Lab notes on a designed minibinder for an NAD-dependent epimerase/dehydratase family protein

The target is an NAD-dependent epimerase/dehydratase family protein from Nannocystis, possibly one domain of it. The surface that the binder covers is mostly greasy, built from leucine, isoleucine, alanine and proline on neighboring helices, with one exposed tryptophan. Around this lie several positively charged lysines and arginines, and loops that offer backbone groups for hydrogen bonding. The binder is a minibinder of 88 residues, and its three helices and the loops between them supply the contacts. Everything below, poses and outcomes alike, is a structure model's opinion of the interface; nothing has been measured at the bench.

Target sequence: MHAPPRTALLVGATGLVGRELLRQLLADPRYAAVTVLARRSAGARHDKLTEHLVEFDRPDDWRVLAKGDHLFSALGTTLKAAGSREAQYRVDYTYQYEVARAARHHGTEVCVLVSSTGAAAKSAIFYSRMKGELERDTAALGFPRARFLQPGPLDGDRQEHRTGERWALRILRPLAPILPAAARPIDAAVVARAGITAAFDPTPGALRLGAADLFRLGSPA
Starting binder sequence: RRRRVLSEDEGRDFLQDLLLLLYQAIYQGYFDDDNIDYFLDDIRAIYAQFGLDASDYFDYDDPEDAVYIAFAYGYQAAFGDNADFFDA

Modelled complex:
């Protein structure tokens, strides 16, 4: 392989997919450097790794640091962890959009965004609409290549909370016989590998990568 | 305001949106004491997107029952009746 080595910019390195992205990027010989912007350390050490602890609410303090050939954007929180829709929107939409905008300004070639199944800017569902708006607005930034990863449920899901599971099962039980083959659970490592694979796909413009694409691109050969 | 009747294709799309919401709620922790109202807000928005007023279908006094009944109607809209939903 004689392609020039790349630099990666990563946000969300402490999340399920983001941790796998960090691990895989550091191990990948096609990347000579990985820059992480994070609120707190991911705890990794590596010769390729530069980690900046930043306050995302203060973009003037970090905007100059948002540089890399490839952006991997995997910020996210849950409604439970964030405590409100406004706080969730700030993490999942506002911070990611501002990082993407800064990276685009600095000449980033590829934006890989970890989105969600069902992302649609016109969705009635708040979470799906938020993700769809981010896809739309990121695409409008004009990256030469954009990759929107739309995974379903992640395997190894955080076991942060089980409150209300009983009454969710009350709903799920009568629907079980007719549930579509909903996006089957996917390993965060598969999503991360698919994202890195898709970053090197030369297809210009924005691509939305659903569950079948992610399994195909991210499963071990 | 007249109660809208969904076509068969609209009913299936309606149920699909409700099911997507349910899967996301499992991930996002909507089911704790502080968040069930957000889940009901999304249900109301799905109803409205299909031209339905959720208050014609369920009562907000018991949030867990409201959610259950909202999905029972989603089943009925897709399949024409919901006896199997209630029997499970």
């Amino acid at each position: 392989m004689h392609a020039p080595p790349r630099t990666a910019l990563l946000v969300g390195a402490t999340g399920l997919v983001g941790r796998e992205l960090l691990r895989q990027l550091l191990a990948d010989p096609r990347y000579a450097a990985v820059t992480v912007l994070a609120r707190r350390s991911a705890g990794a050490r590596h010769d390729k790794l530069t980690e900046h602890l930043v306050e995302f609410d203060r973009p003037d303090d970090w905007r100059v640091l948002a540089k890399g050939d490839h952006l991997f954007s995997a910020l996210g929180t849950t409604l439970k962890a964030a405590g409100s829709r406004e706080a969730q929107y700030r993490v999942d939409y506002t911070y990611q959009y501002e990082v993407a905008r800064a990276a685009r300004h600095h000449g980033t070639e590829v934006c890989v965004l970890v989105s969600s199944t069902g992302a649609a800017a016109k969705s009635a569902i708040f979470y799906s609409r938020m993700k769809g708006e981010l896809e739309r607005d990121t695409a409008a930034l004009g990256f030469p290549r954009a990759r929107f990863l739309q995974p379903g449920p992640l395997d190894g899901d955080r076991q942060e909370h089980r409150t209300g599971e009983r009454w969710a099962l009350r709903i799920l039980r009568p629907l079980a016989p007719i549930l579509p083959a909903a996006a089957r659970p996917i390993d965060a490592a598969v999503v991360a590998r698919a994202g890195i694979t898709a970053a090197f796909d030369p297809t210009p413009g924005a691509l939305r990568l659903g569950a079948a694409d992610l399994f195909r691109l991210g499963s071990p050969a | 305001r007249r109660r809208r009747v969904l076509s068969e294709d609209e009913g299936r799309d309606f149920l699909q949106d409700l099911l997507l919401l349910l899967y996301q709620a499992i991930y996002q922790g909507y089911f704790d004491d502080d968040n069930i109202d957000y889940f009901l807000d999304d249900i109301r928005a799905i109803y409205a997107q299909f031209g339905l007023d959720a208050s014609d279908y369920f009562d907000y006094d018991d949030p867990e029952d409201a959610v259950y009944i909202a999905f029972a109607y989603g089943y009925q809209a897709a399949f024409g009746d919901n006896a199997d939903f209630f029997d499970a």

At the start, binder helix 1 lays L19, L20, L21 and L22 on target residues I125, I171, L172, L175 and L179. Helix 2 brings Y38 and D42 to target R85, and helix 3 brings V67 and F71 to target I171. Each trial below changes the running best, which at first is this starting design.

Trial 1 makes four substitutions: Y23M + Q24K in helix 1 and D84R + F85Y in the loop near the C-terminus. The combination is predicted to bind far more weakly, and the running best stays. Y23 only grazes target L179 and A182, while M23 reaches P153, L172, L179 and A183. K24 keeps the hydrogen bond to S128 but trades Y127 for T117. Elsewhere, L21 lets go of I125 and F39 of W167. These losses may outweigh the new contacts, but four changes made together cannot be told apart.

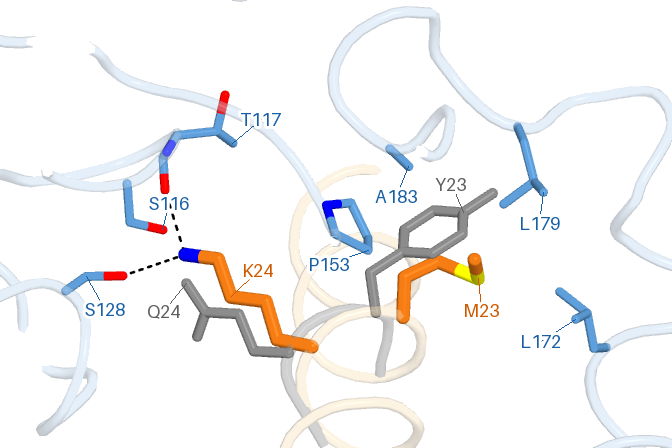
Close-up of Q24K and Y23M, with the old side chains gray, the new ones orange, and target residues S116, T117, S128, P153, L172, L179 and A183 blue. These views use one predicted model apiece and draw its polar contacts as dashes; a bond that most other predictions lack is treated as absent in the text.

Trial 2 is a single substitution, A45V, in helix 2. It is predicted to diminish binding, so the running best is unchanged. A45 sits against target A124; V45 touches both A124 and I125. The added contact comes with losses elsewhere, as L22 leaves I171, F31 leaves G164, and Y38 gives up its backbone hydrogen bond to R85. A likely reading is that the bulkier side chain is a poor fit in a tight spot.

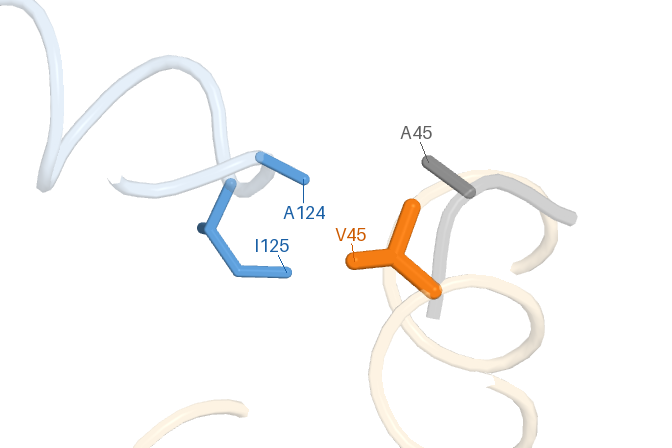
Close-up of A45V, with target residues A124 and I125.

Trial 3 combines L20A in helix 1, Y30F + F31L in the loop after it, and A45L in helix 2. The predicted effect is strongly negative, and the running best stays. Before the change, L20 covers target I125, Y30 covers L79, F31 lies on G164, W167 and A168, and A45 meets A124. Afterwards the model cannot settle on a trustworthy placement, so there are no new contacts to compare. The loss belongs to the set, not to any one member.

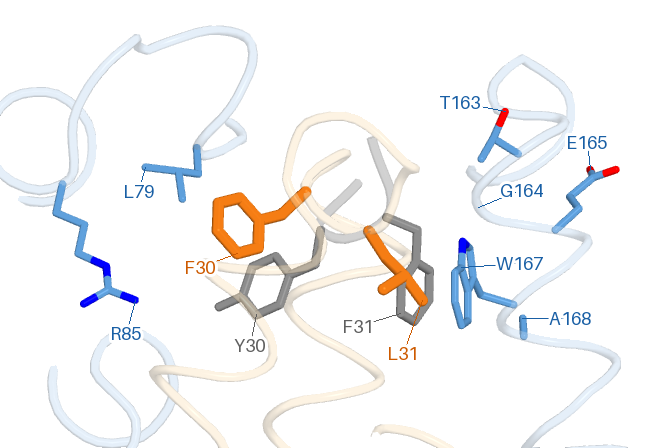
Close-up of F31L and Y30F, with target residues L79, R85, T163, G164, E165, W167 and A168.

Trial 4 joins Y27L in helix 1, D42Y in helix 2, and E64P + V67A in helix 3. This set is predicted to bind much more weakly, and it is not carried forward. Y27 hydrogen-bonds to the target backbone at G152, P153 and L154; D42 forms a salt bridge with R85; E64 and V67 both rest on W167. None of this can be followed into the variant, whose pose is not reliable. Losing the negative charge opposite R85 is one plausible cost, and a proline within a helix is another.

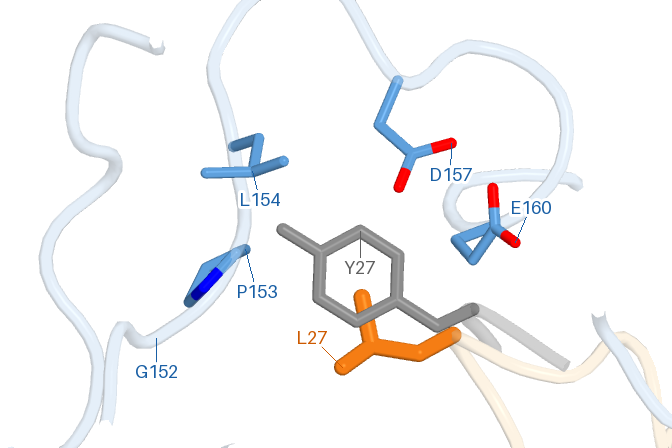
Close-up of Y27L, with target residues G152, P153, L154, D157 and E160.

Trial 5 tests L22I + Y23D in helix 1, Q49Y in helix 2 and V67Y in helix 3. Predicted binding is about the same, and the running best stays. I22 keeps target L172 but loses I171, D23 has no lasting contact, and Y49 keeps A124 without the hydrogen bond to the backbone of K122. Y67 exchanges W167 for L175 while holding I171. Gains and losses may roughly cancel, since F31 and F39 also pick up I171.

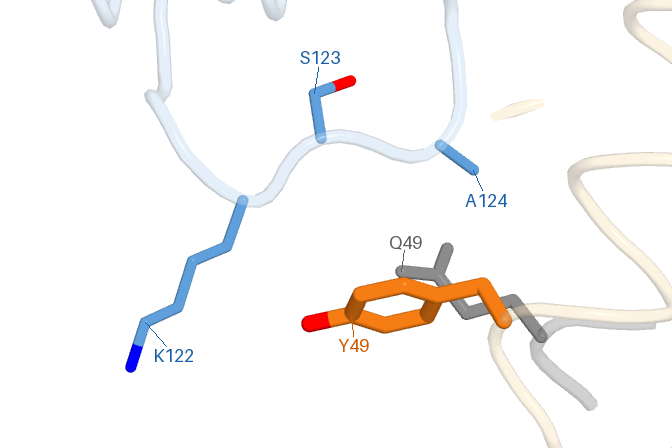
Close-up of Q49Y, with target residues K122, S123 and A124.

Trial 6 brings together G29S + F31M in the loop after helix 1, Y38T in helix 2 and F79A in helix 3. It is predicted to diminish binding by a large margin, so the running best is kept. F31 and F79 lose their places on the target, at G164, W167 and A168 for the first and I178 for the second. T38 only brushes L79 and R85, where Y38 had covered both. The whole binder also shifts, and the removal of so much aromatic surface is a reasonable suspect, though no single substitution can be blamed.

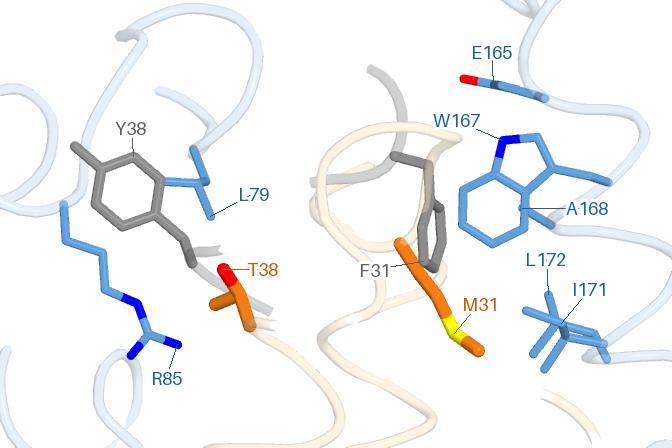
Close-up of F31M and Y38T, with target residues L79, R85, E165, W167, A168, I171 and L172.

Trial 7 changes one loop residue, D32F. The prediction hardly moves, and the running best stays. D32 pairs its negative charge with target K80; F32 gives up that salt bridge but still lies against K80. The retained packing may make up for the missing charge pair.

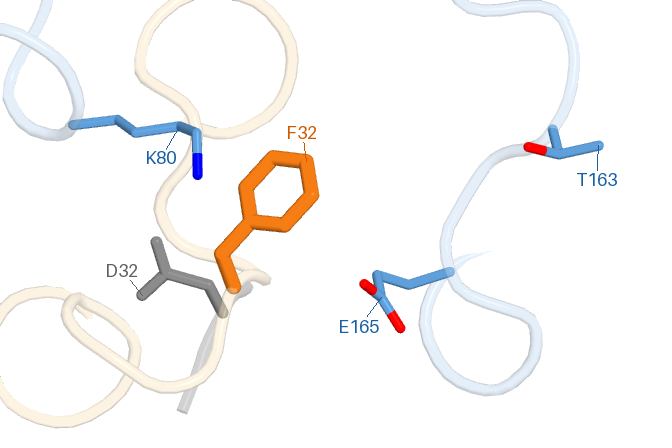
Close-up of D32F, with target residues K80, T163 and E165.

Trial 8 takes Q24K, in helix 1, on its own. It is predicted to bind more weakly, and the running best stays. K24 keeps both Y127 and the hydrogen bond to S128, and adds one to the backbone of T117. The only listed loss is distant, at Q49, which no longer bonds to the backbone of K122. The contacts therefore do not really explain the drop.

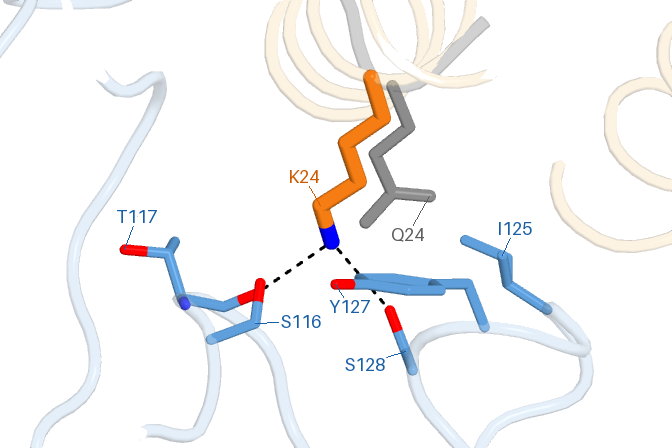
Close-up of Q24K, with target residues S116, T117, I125, Y127 and S128.

Trial 9 is Y38D in helix 2. The predicted effect is negative, and the running best does not change. Y38 spans target L79 and R85, while D38 keeps R85, including the backbone hydrogen bond, but loses L79. An acid suits the arginine by charge, yet it is small and polar beside a leucine, which probably costs more than it returns.

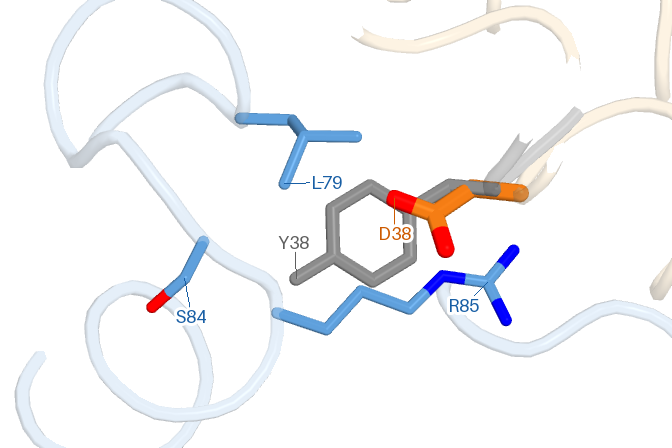
Close-up of Y38D, with target residues L79, S84 and R85.

Trial 10 is F39L, also in helix 2. It is predicted to boost binding, and L39 is carried forward into a new running best. F39 lies on target W167, whereas L39 shows no lasting contact in this model. The contacts do not account for the gain; if anything, they point the other way.

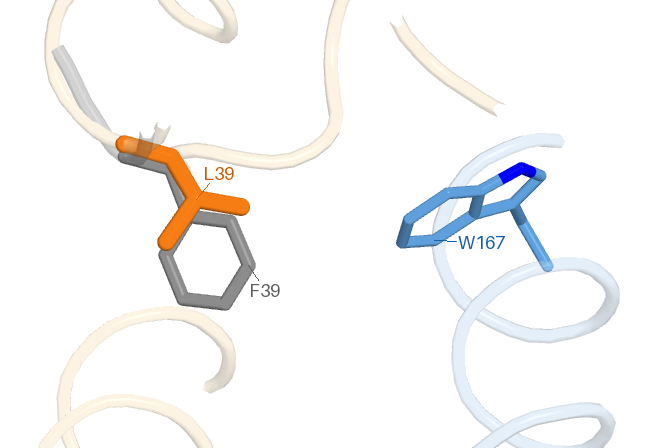
Close-up of F39L, with target residue W167.

Trial 11 puts Y27I + Q28I in helix 1, N35M in the loop before helix 2, and D42V in helix 2. The set is predicted to bind far more weakly, leaving the running best in place. In the running best, Y27 now covers P153, D157 and R158, Q28 hydrogen-bonds to Q88 and to the backbone of L79, N35 touches L79, and D42 pairs with R85. The variant has no dependable pose. Replacing polar and charged groups with greasy ones may strip away too many of these bonds at once.

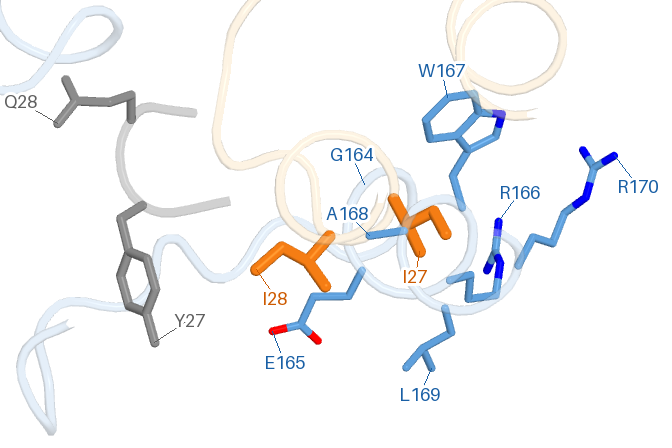
Close-up of Q28I and Y27I, the variant laid onto the earlier design's pose, with target residues G164, E165, R166, W167, A168, L169 and R170.

Trial 12 is L20P, in the middle of helix 1. A large predicted loss of binding follows, and the running best stays. L20 covers target T117 and I125; P20 merely grazes that area. L19, Y23 and Q28 also lose contacts, with L175, L179 and Y127 respectively. Proline disrupts helices, which would fit damage spread along this one.

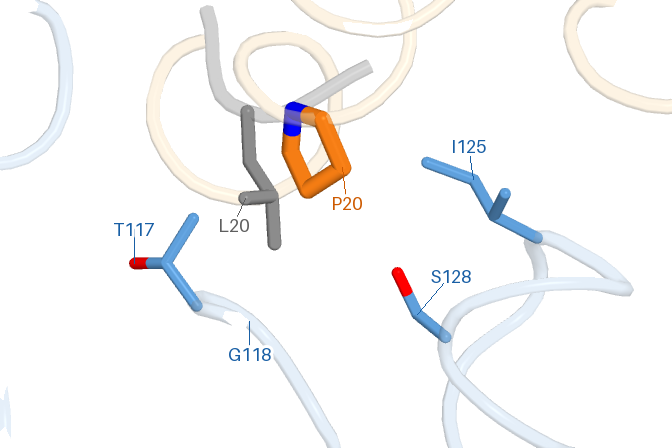
Close-up of L20P, with target residues T117, G118, I125 and S128.

Trial 13 groups I26L in helix 1, D32F + N35D in the loop that follows, and E64D in helix 3. It is predicted to bind more weakly, so the running best holds. F32 again gives up the salt bridge with K80 while covering K80 and H161, and D35 stays on L79. D64, one carbon shorter than E64, only grazes W167. Y27 and Q28 lose contacts as well, so the cause stays open.

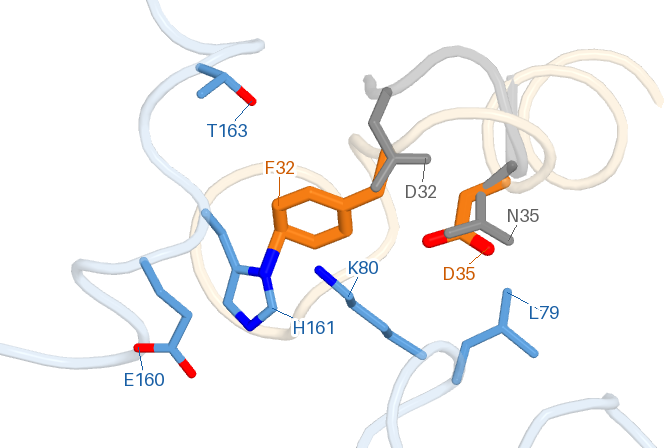
Close-up of D32F and N35D, with target residues L79, K80, E160, H161 and T163.

Trial 14 is Y27F in helix 1. Predicted binding is essentially level, and the running best stays. F27 keeps target P153 and D157 and loses R158. The aromatic ring seems to do most of the work here, with the hydroxyl adding little.

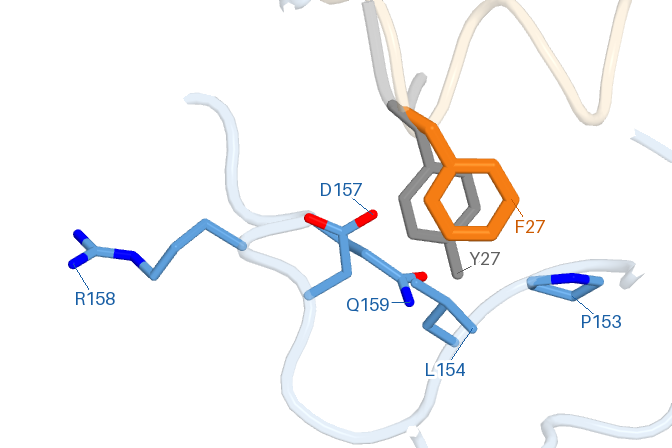
Close-up of Y27F, with target residues P153, L154, D157, R158 and Q159.

Trial 15 combines L21F + Q28N in helix 1, I46L in helix 2 and A88P at the C-terminus. The prediction falls sharply, and the running best is retained. F21 still covers I125, but L46 only skims it, and P88 loses P174. N28 keeps Q88 and Y127 but not T78. L20, L22 and F71 also let go of their isoleucines, so the greasy core of the interface appears loosened, by which substitution is unclear.

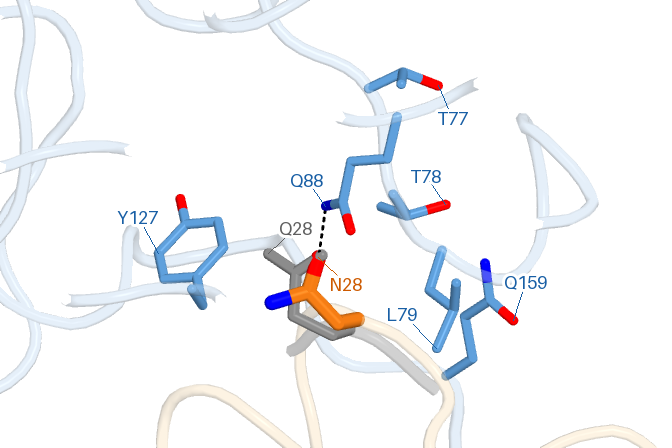
Close-up of Q28N, with target residues T77, T78, L79, Q88, Y127 and Q159.

Trial 16 is Y68L in helix 3. No real change is predicted, and the running best stays. Y68 touches target R170 and I171; L68 keeps only I171. A greasy contact with the isoleucine may be enough at this position.

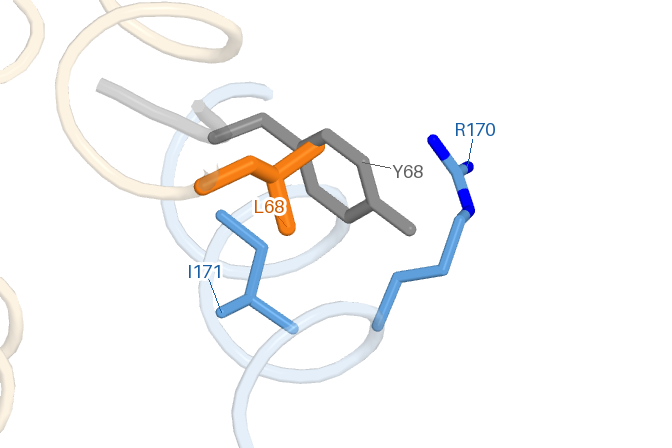
Close-up of Y68L, with target residues R170 and I171.

Trial 17 makes E8D + Y23L + Y27F in helix 1 and F31L in the loop after it. The predicted effect is positive, and all four are carried forward in a new running best. D8, like E8, has no lasting target contact. L23 rests on L179, A182 and A183, F27 on P153 and R158, and L31 on W167, A168 and L172. Greasy side chains on a greasy surface are a sensible fit, but the gain belongs to the set. Y27F alone made no difference earlier.

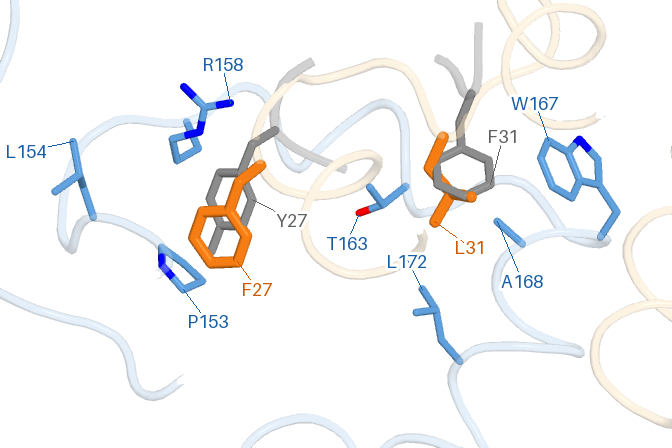
Close-up of Y27F and F31L, with target residues P153, L154, R158, T163, W167, A168 and L172.

Trial 18 sets F27Y in helix 1, D32F in the loop, D42I in helix 2 and F71L in helix 3. It is predicted to bind far more weakly, and the running best stays. The model finds no reliable pose, so the fate of each contact is unknown. D42I removes the charge partner of R85, a plausible weak point, while Y27 and F32 were each tolerated in earlier backgrounds.

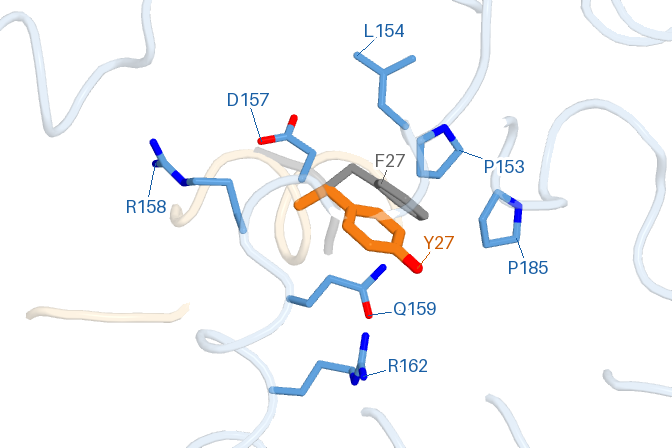
Close-up of F27Y, with target residues P153, L154, D157, R158, Q159, R162 and P185.

The overall best is therefore the design from trial 17, which differs from the start by E8D, Y23L, Y27F, F31L and F39L and is predicted to bind more tightly than it.

Final binder sequence: RRRRVLSDDEGRDFLQDLLLLLLQAIFQGYLDDDNIDYLLDDIRAIYAQFGLDASDYFDYDDPEDAVYIAFAYGYQAAFGDNADFFDA

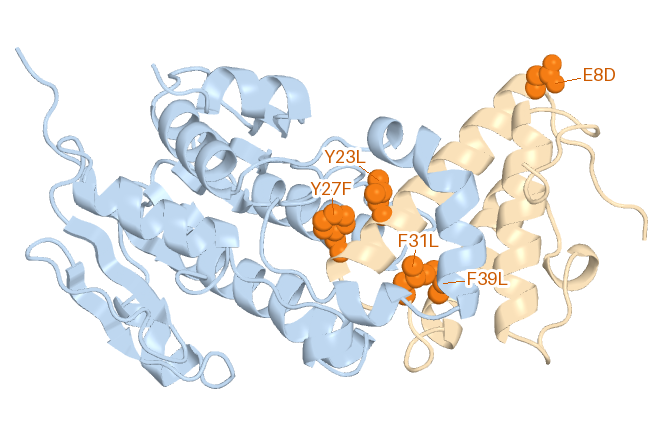
The whole final complex, with the target pale blue, the binder pale orange, and the side chains that differ from the start as orange spheres.

What the predictions favor for this target is a greasy helix 1 with acids and aromatics placed around it. L19, L20, L21, L22 and L23 cover I125, L172, L175, I178, L179 and A182, and proline at position 20 is best avoided. Position 27 wants an aromatic ring over P153, with or without the hydroxyl; leucine and isoleucine there appeared only in sets that failed. Q24 is preferred to lysine beside Y127 and S128, for reasons the contacts leave unclear.

In helix 2, Y38 suits L79 and R85 better than aspartate, position 45 should stay small against A124, and leucine is favored over phenylalanine at position 39, near W167. D42 is worth keeping opposite R85: every set that replaced it lost its pose, though it was never changed alone. The salt bridge from D32 to K80 looks less essential, since phenylalanine alone there changed little. Leucine at position 31 belongs to both a failed set and the best one, so its own effect is unsettled. In helix 3, V67 and F71 cover I171, and position 68 accepts tyrosine or leucine.